Designing a nanobody against a NifU C-terminal domain protein

The surface this nanobody covers is mostly helical. One stretch of the target offers acidic side chains, while another offers hydrophobic and small polar side chains alongside a lysine. The target is a NIF system FeS cluster assembly NifU C-terminal domain-containing protein.

Target sequence: MNAPASSRTSSHDARAQRLERIREVVDARVRPDLNADGGDVEVVGIDEDDIVQIRLLGACQGCVSSVHTTTMLVEKAVKAEVPEVRFLEAIP

Starting nanobody: QLQLVESGGGLVQAGGSLRLSCTASGSAAVMGWFRQGPGKEREFVAVITWDDGSTYYVDSVKGRFTISRDNAKNTLYLQMNSLKSEDTAVYYCAASLREYSGPSYWGKGTRVTVSS

Co-folded model of the target and the binder:
Amino acid sequence: MNAPASSRTSSHDARAQRLERIREVVDARVRPDLNADGGDVEVVGIDEDDIVQIRLLGACQGCVSSVHTTTMLVEKAVKAEVPEVRFLEAIP
Amino acid sequence: QLQLVESGGGLVQAGGSLRLSCTASGSAAVMGWFRQGPGKEREFVAVITWDDGSTYYVDSVKGRFTISRDNAKNTLYLQMNSLKSEDTAVYYCAASLREYSGPSYWGKGTRVTVSS
Repeated sequence: MNAPASSRTSSHDARAQRLERIREVVDARVRPDLNADGGDVEVVGIDEDDIVQIRLLGACQGCVSSVHTTTMLVEKAVKAEVPEVRFLEAIP
Repeated sequence: QLQLVESGGGLVQAGGSLRLSCTASGSAAVMGWFRQGPGKEREFVAVITWDDGSTYYVDSVKGRFTISRDNAKNTLYLQMNSLKSEDTAVYYCAASLREYSGPSYWGKGTRVTVSS
């Protein structure tokens, strides 16, 4: 478990694979709900700290007030499939 | 059309407690509480998922507020303890029929005033 050079290469690939899996989860479980209300979601990326950036798109009454709750529920769904994720944050 | 009716608001002394109720006319996937203080935008307080009962809170109320539900009565509760003047607001019950959607249904609100 202590192979620095091999670990560094694997970390980059593992992070890319986590991002792909996160996008699959969001596409399958989250996007249909948002699309039904005229909204959408973008998984922007995952950083070196395993913090995932998402962007909530589209209009709706209460978008500002709902960003926090939607982000927390999406985080629950993502962590169930990709437990290495530390948390999600919504960006503008 | 889902209807939400809040009750339980009132005037309470700082450090006191208050329990809000929200009765829903039908089922929802997610329900929660939002509040709007004087001169402020409406903000998230707490939410509960109806299927597995997971709860989430804004940091400023953690350890003081508890969201809960009674499925048999289609009723959502907010137990508010150790109230502060900053908790003064109109509290709104909110609901969504889809888990990841924002709230689509809102109550008319119940006023909570915390006196110092």

All structures and binding outcomes here are computed, not measured. Numbering runs sequentially along each chain, without an antibody scheme, and CDR1 to CDR3 are the nanobody's variable loops. Each step is compared with the template, the best design so far. Substitutions are always in the binder.

1. Q: What does V47->H + R98->W do? A: The modelled interaction gets much weaker. In the template, R98 in CDR3 lies against target D33 and A36 and forms a salt bridge with D37, while binder V47, just before CDR2, has no steady contact. The variant has no reliable pose. Tryptophan cannot keep the charge pairing, a plausible cost, but the histidine may also contribute.

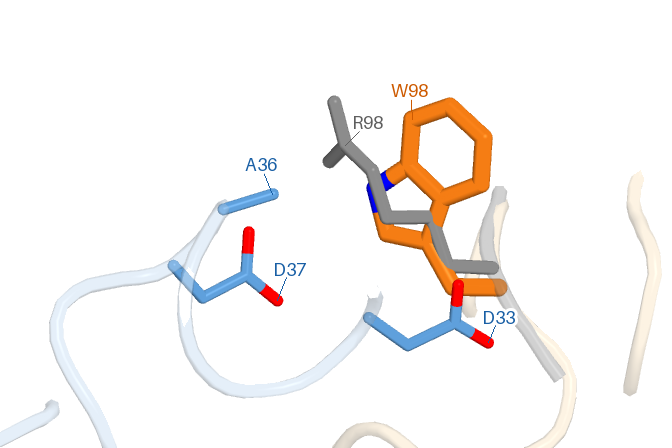
R98->W overlaid on the template's pose near target D33, A36 and D37, with the old side chain gray, the new one orange and target residues blue. Throughout, dashed lines are the polar contacts of just the one model drawn; only those that persist from model to model count as bonds in the text.

2. Q: How does E99->L + S101->T fare? A: It ranks about the same, so the template stays. Binder position 99 hydrogen-bonds to target D33 through its backbone, which leucine can also do. At 101, hydrogen bonds to target D37 and the D33 backbone give way to packing against L34 and D37, perhaps an even trade. Binder Y100 also loses contact with target A77.

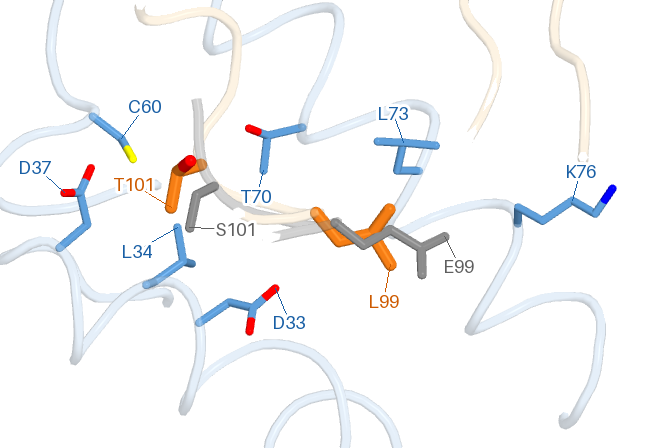
E99->L + S101->T with target D33, L34, D37, C60, T70, L73 and K76.

3. Q: What follows from V30->F + R98->H? A: The pair is predicted to impair binding. Position 30 in CDR1 rests on target L73 with either side chain. Binder H98 still meets target D33 but loses A36 and the salt bridge to D37. The shorter, mostly uncharged histidine is the likelier cause, although the two substitutions are not separated.

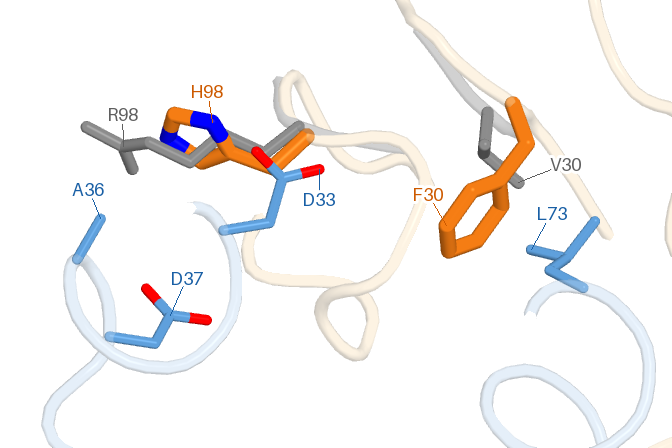
V30->F + R98->H with target D33, A36, D37 and L73.

4. Q: Where does Y56->P + Y100->W rank? A: Far worse than the template. Binder Y56, just past CDR2, covers target M72, L73 and K76. Binder Y100 nestles among target R29, V30, D33, L73, V74 and A77, with backbone hydrogen bonds to D33 and T70. The variant cannot be placed with confidence. Proline may distort its strand, and tryptophan may be too bulky for its site.

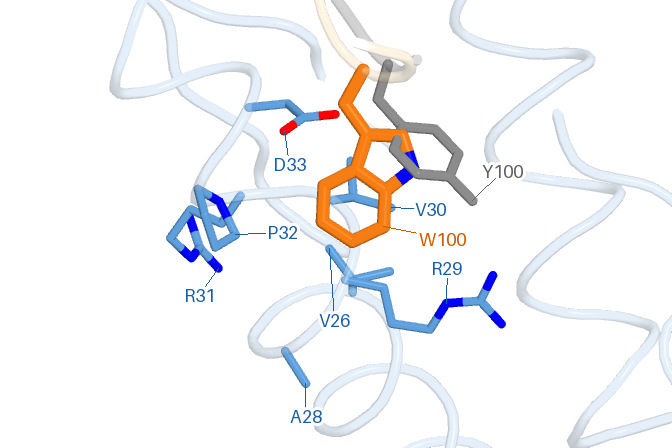
Y100->W overlaid on the template's pose near target R29, V30 and D33.

5. Q: What is the effect of D52->Y? A: The modelled interaction gets weaker. D52 in CDR2 forms a salt bridge with target K76, whereas tyrosine finds no lasting contact. With nothing else changed, this suggests that the negative charge is useful beside the lysine and that an aromatic ring does not replace it.

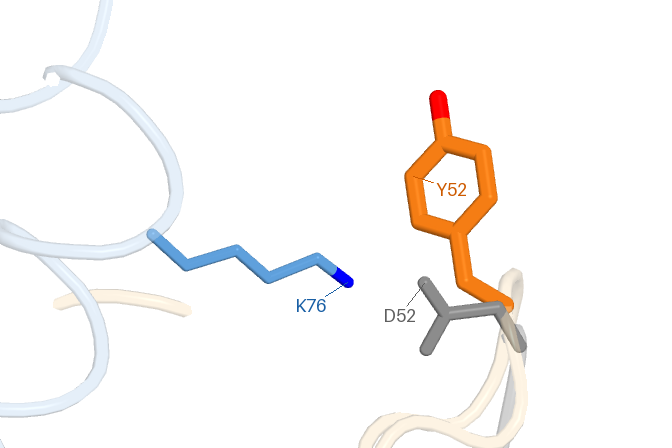
D52->Y with target K76.

6. Q: What happens with T49->W + R98->K? A: Predicted binding is greatly impaired. T49 in CDR2 only grazes target L73 and K76, and tryptophan needs much more room. Lysine keeps the charge at 98 but lacks the broad, flat group that arginine offers target D37. No dependable pose emerges, so either substitution could be responsible.

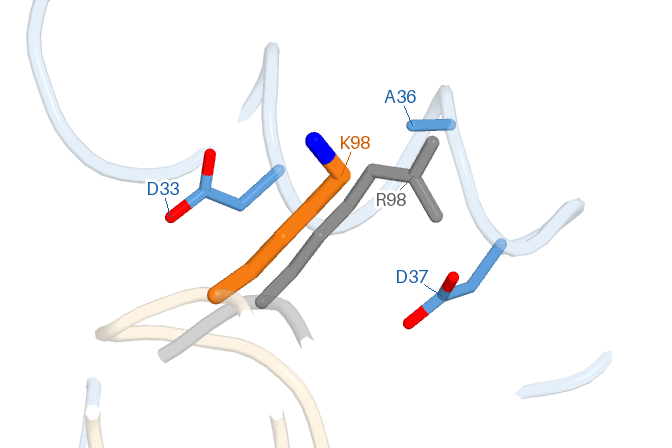
R98->K with target D33, A36 and D37.

7. Q: How does S54->N + R98->H compare? A: It ranks worse, and its pose is uncertain. S54 in CDR2 only brushes target K76, while R98 supplies the salt bridge to target D37. Histidine at 98 again accompanies a decline, as in step 3, though the asparagine's share is unknown.

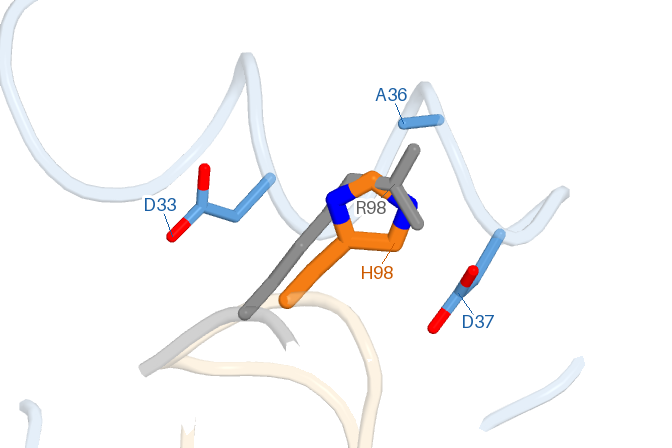
R98->H with target D33, A36 and D37.

8. Q: What does Y100->N do? A: It makes the modelled interaction much weaker. The tyrosine spans both helical stretches, from target V30 to L73 and V74, and with asparagine no convincing complex is predicted. This single substitution shows that position 100 matters, probably because a small polar amide cannot fill the largely hydrophobic space the ring occupies.

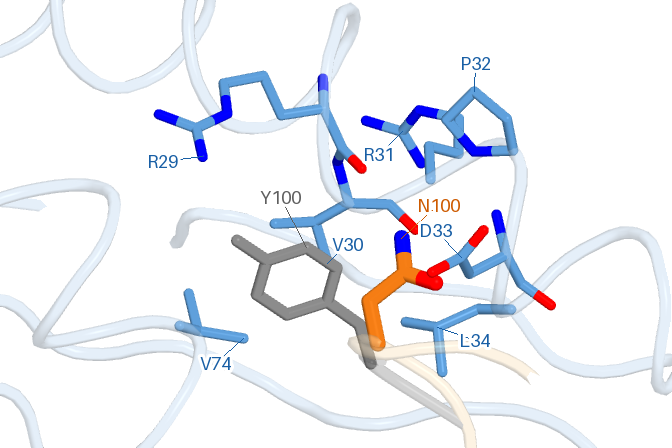
Y100->N overlaid on the template's pose near target R29, V30, D33, L34 and V74.

9. Q: What comes of E99->Y? A: It is predicted to improve binding. The backbone hydrogen bond to target D33 remains, and the new side chain leans on L73 and hydrogen-bonds to K76. A ring tipped with a hydroxyl seems to suit a spot where a leucine lies beside a lysine. Y99 joins the template.

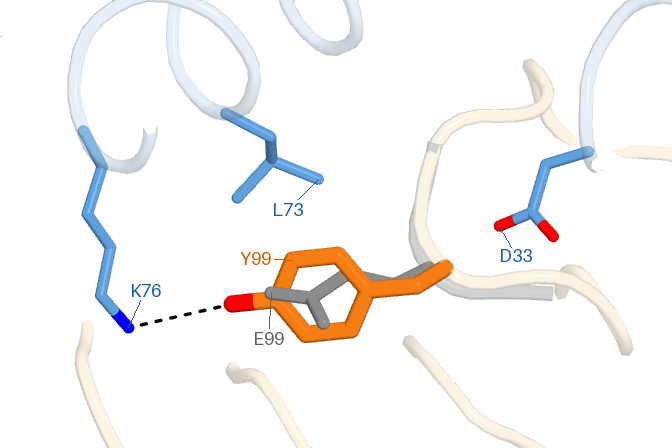
E99->Y with target D33, L73 and K76.

10. Q: How does Y100->A + S101->T rank? A: Far worse, with no trustworthy pose. Alanine removes the ring that sits between the target's helices, and threonine may disturb the serine's hydrogen bonds to target D33 and D37. Since threonine is tolerated in step 2, the missing ring is the more likely cause.

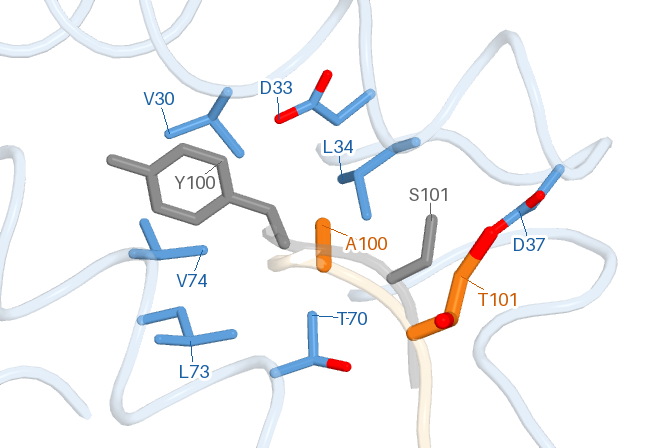
Y100->A + S101->T with target V30, D33, L34, D37, T70, L73 and V74.

11. Q: What results from R98->S + Y100->F? A: The modelled interaction gets far weaker. Binder S98 only skims target D33, losing A36 and the D37 salt bridge. F100 keeps much of the tyrosine's packing and adds target L34, but loses R29 and the backbone hydrogen bond to D33. Keeping a ring at 100 is not enough here, though phenylalanine's own cost cannot be separated from serine's.

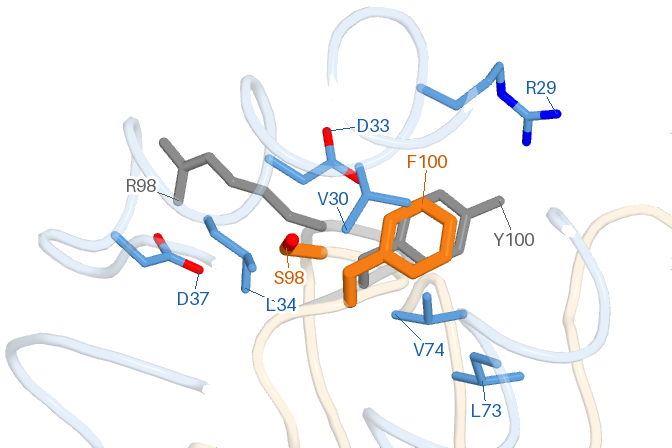
R98->S + Y100->F with target R29, V30, D33, L34, D37, L73 and V74.

12. Q: What about D52->E + G102->Q? A: Together they are predicted to impair binding severely. Glutamate keeps the charge that pairs with target K76 but extends its reach. Glutamine adds a long side chain in CDR3, where glycine lightly touches target S66 and T70. Either might upset the fit, and without a credible pose the contacts cannot say which.

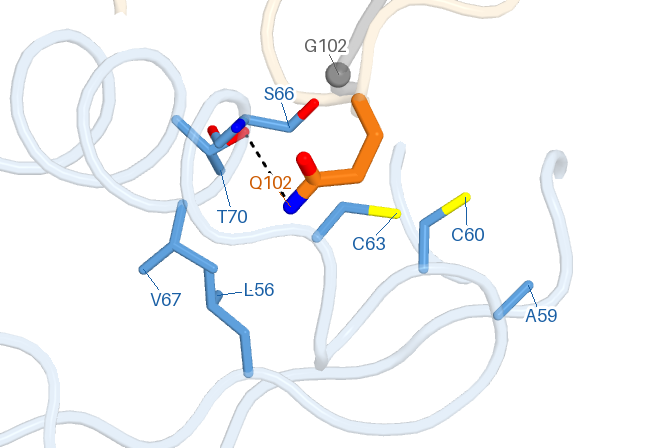
G102->Q with target C60, C63, S66, V67 and T70.

13. Q: What does G102->P + P103->L do? A: The modelled interaction gets stronger. Binder P102 now rests against C60 in a target loop. At 103, proline's packing on target S66 becomes a backbone hydrogen bond to it, and leucine reaches target T69. Shifting the proline frees a backbone NH at 103 and may reshape CDR3 favorably. Neither substitution is tested alone, and both enter the template.

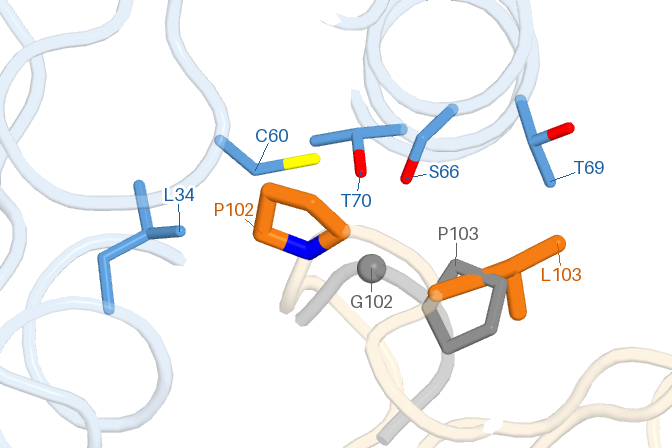
G102->P + P103->L with target L34, C60, S66, T69 and T70.

14. Q: How does V30->I + S101->K fare? A: This variant ranks far worse. In the template, V30 touches target L73, and S101 hydrogen-bonds to target D37, the D33 backbone and, through its own backbone, T70. The new pose is unreliable. Lysine may be too long for this polar niche despite the nearby acids, although the larger isoleucine could also contribute.

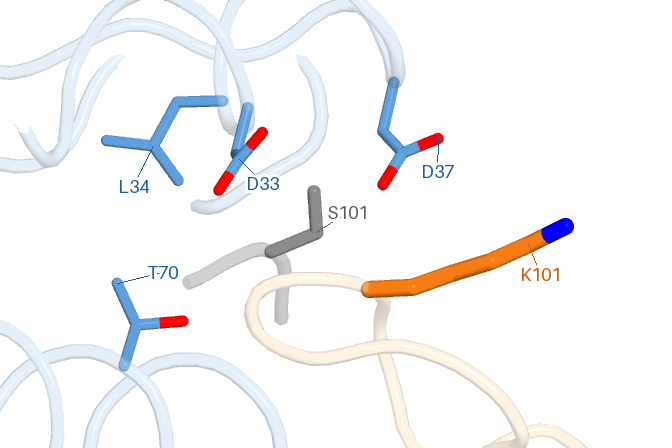
S101->K with target D33, L34, D37 and T70.

15. Q: What follows from Y100->A + P102->E? A: A much weaker modelled interaction, with no well-defined pose. Alanine again strips away the ring between the helices. Glutamate replaces the proline lying against target C60 and brings negative charge toward an already acidic surface. Ring loss could be enough, so this says little about position 102.

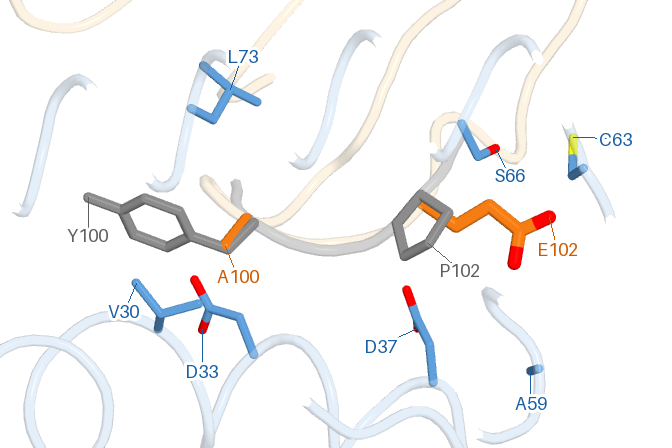
Y100->A + P102->E with target V30, D33, D37, A59, C63, S66 and L73.

16. Q: What is the effect of S104->F? A: Predicted binding is essentially unchanged, and S104 stays. The CDR3 serine has no steady contact, whereas phenylalanine meets target S66 and T69. Binder P102 also gains a backbone hydrogen bond to target S66 and packing against V67 and T70. However, binder Y100 and S101 lose their respective hydrogen bonds to target T70 and D33, and binder L103 leaves target T69. Gains and losses appear to cancel.

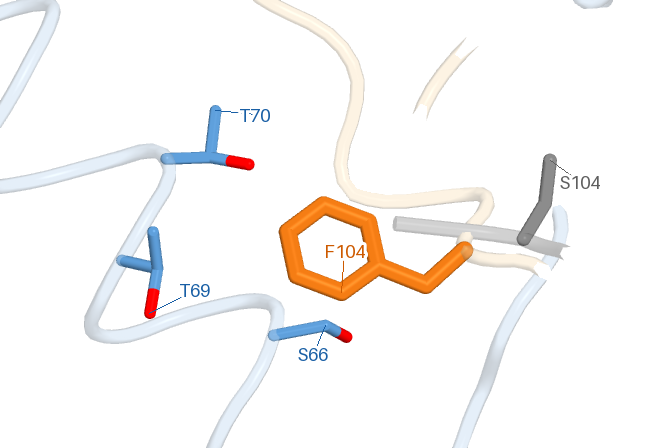
S104->F with target S66, T69 and T70.

17. Q: What happens with Y100->G? A: It is predicted to impair binding greatly. Glycine offers no side chain to target V30, L73, V74 and their neighbors, and it may loosen CDR3. No reliable pose remains. The substitutions carried forward since step 8 apparently do not make the ring dispensable.

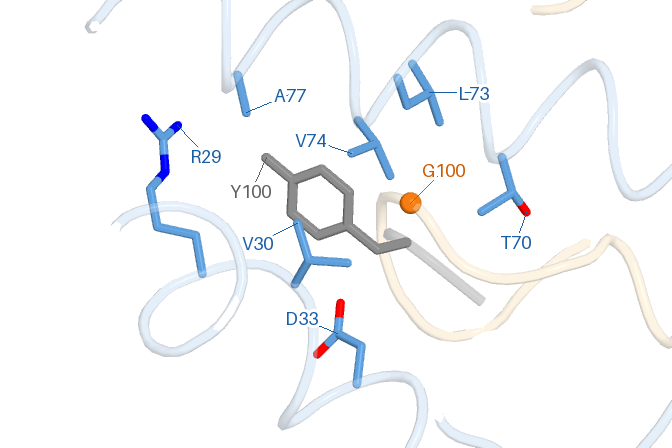
Y100->G overlaid on the template's pose near target R29, V30, D33, T70, L73, V74 and A77.

18. Q: Where does Y99->L rank? A: About level with the template, which is kept. Leucine retains the backbone hydrogen bond to target D33 but gives up packing on L73, and binder Y100 loses its backbone bond to target T70. In this template Y99 already lacks its hydrogen bond to target K76, which may help explain why the ring is little missed.

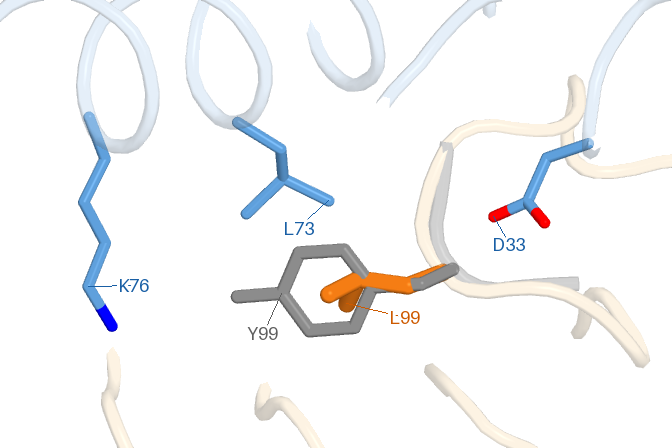
Y99->L with target D33, L73 and K76.

19. Q: What does T49->V + Y99->L do? A: The modelled interaction gets stronger, and both substitutions are kept. Binder positions 99 and 100 lose the same contacts as in step 18, while position 49 only grazes target L73 before and after. Because Y99->L alone is neutral, the gain points to valine, at least alongside L99. The contacts do not explain it, though swapping a hydroxyl for a methyl may suit the hydrophobic neighbor.

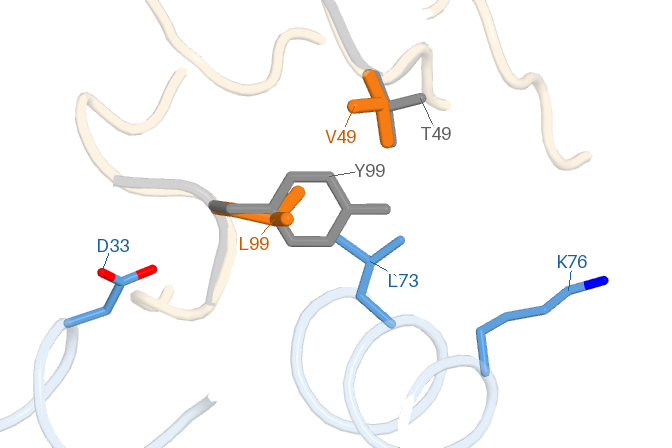
T49->V + Y99->L with target D33, L73 and K76.

The best design is the one from step 19. It carries T49->V + E99->L + G102->P + P103->L, ranks far better than the start, and has a confidently predicted interface.

Final nanobody: QLQLVESGGGLVQAGGSLRLSCTASGSAAVMGWFRQGPGKEREFVAVIVWDDGSTYYVDSVKGRFTISRDNAKNTLYLQMNSLKSEDTAVYYCAASLRLYSPLSYWGKGTRVTVSS

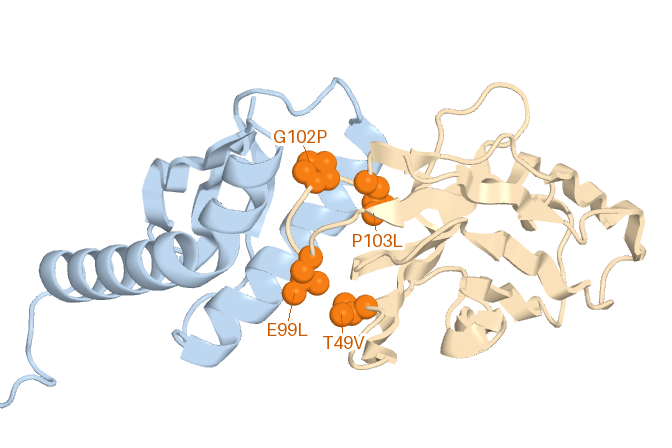
The whole final complex, with the target pale blue, the binder pale orange and side chains that differ from the start as orange spheres.

The predictions favor a binder anchored through CDR3. The clearest need is Y100, whose ring lies between the target's helices. Beside it, R98 pairs with target D37, and every variant replacing this arginine ranks worse, though always with a second substitution. Position 101 suits a small hydroxyl-bearing side chain, serine or threonine. Outside CDR3, the predictions favor aspartate at 52, opposite target K76. Binder V30, F34, F44, V47 and Y56 supply hydrophobic and aromatic packing along the target helix from S65 to K76, although their individual importance is untested.

Predicted gains come from around this core: proline at 102 together with leucine at 103, and a compact, nonpolar valine at 49. Position 99 is permissive, since its lasting contact uses the backbone, and either tyrosine or leucine serves. The predictions argue against shrinking residue 100 or giving up either salt bridge. Less certainly, because they come from paired substitutions, they also discourage tryptophan at 49 or 100, proline at 56, and long polar or charged side chains at 101 and 102.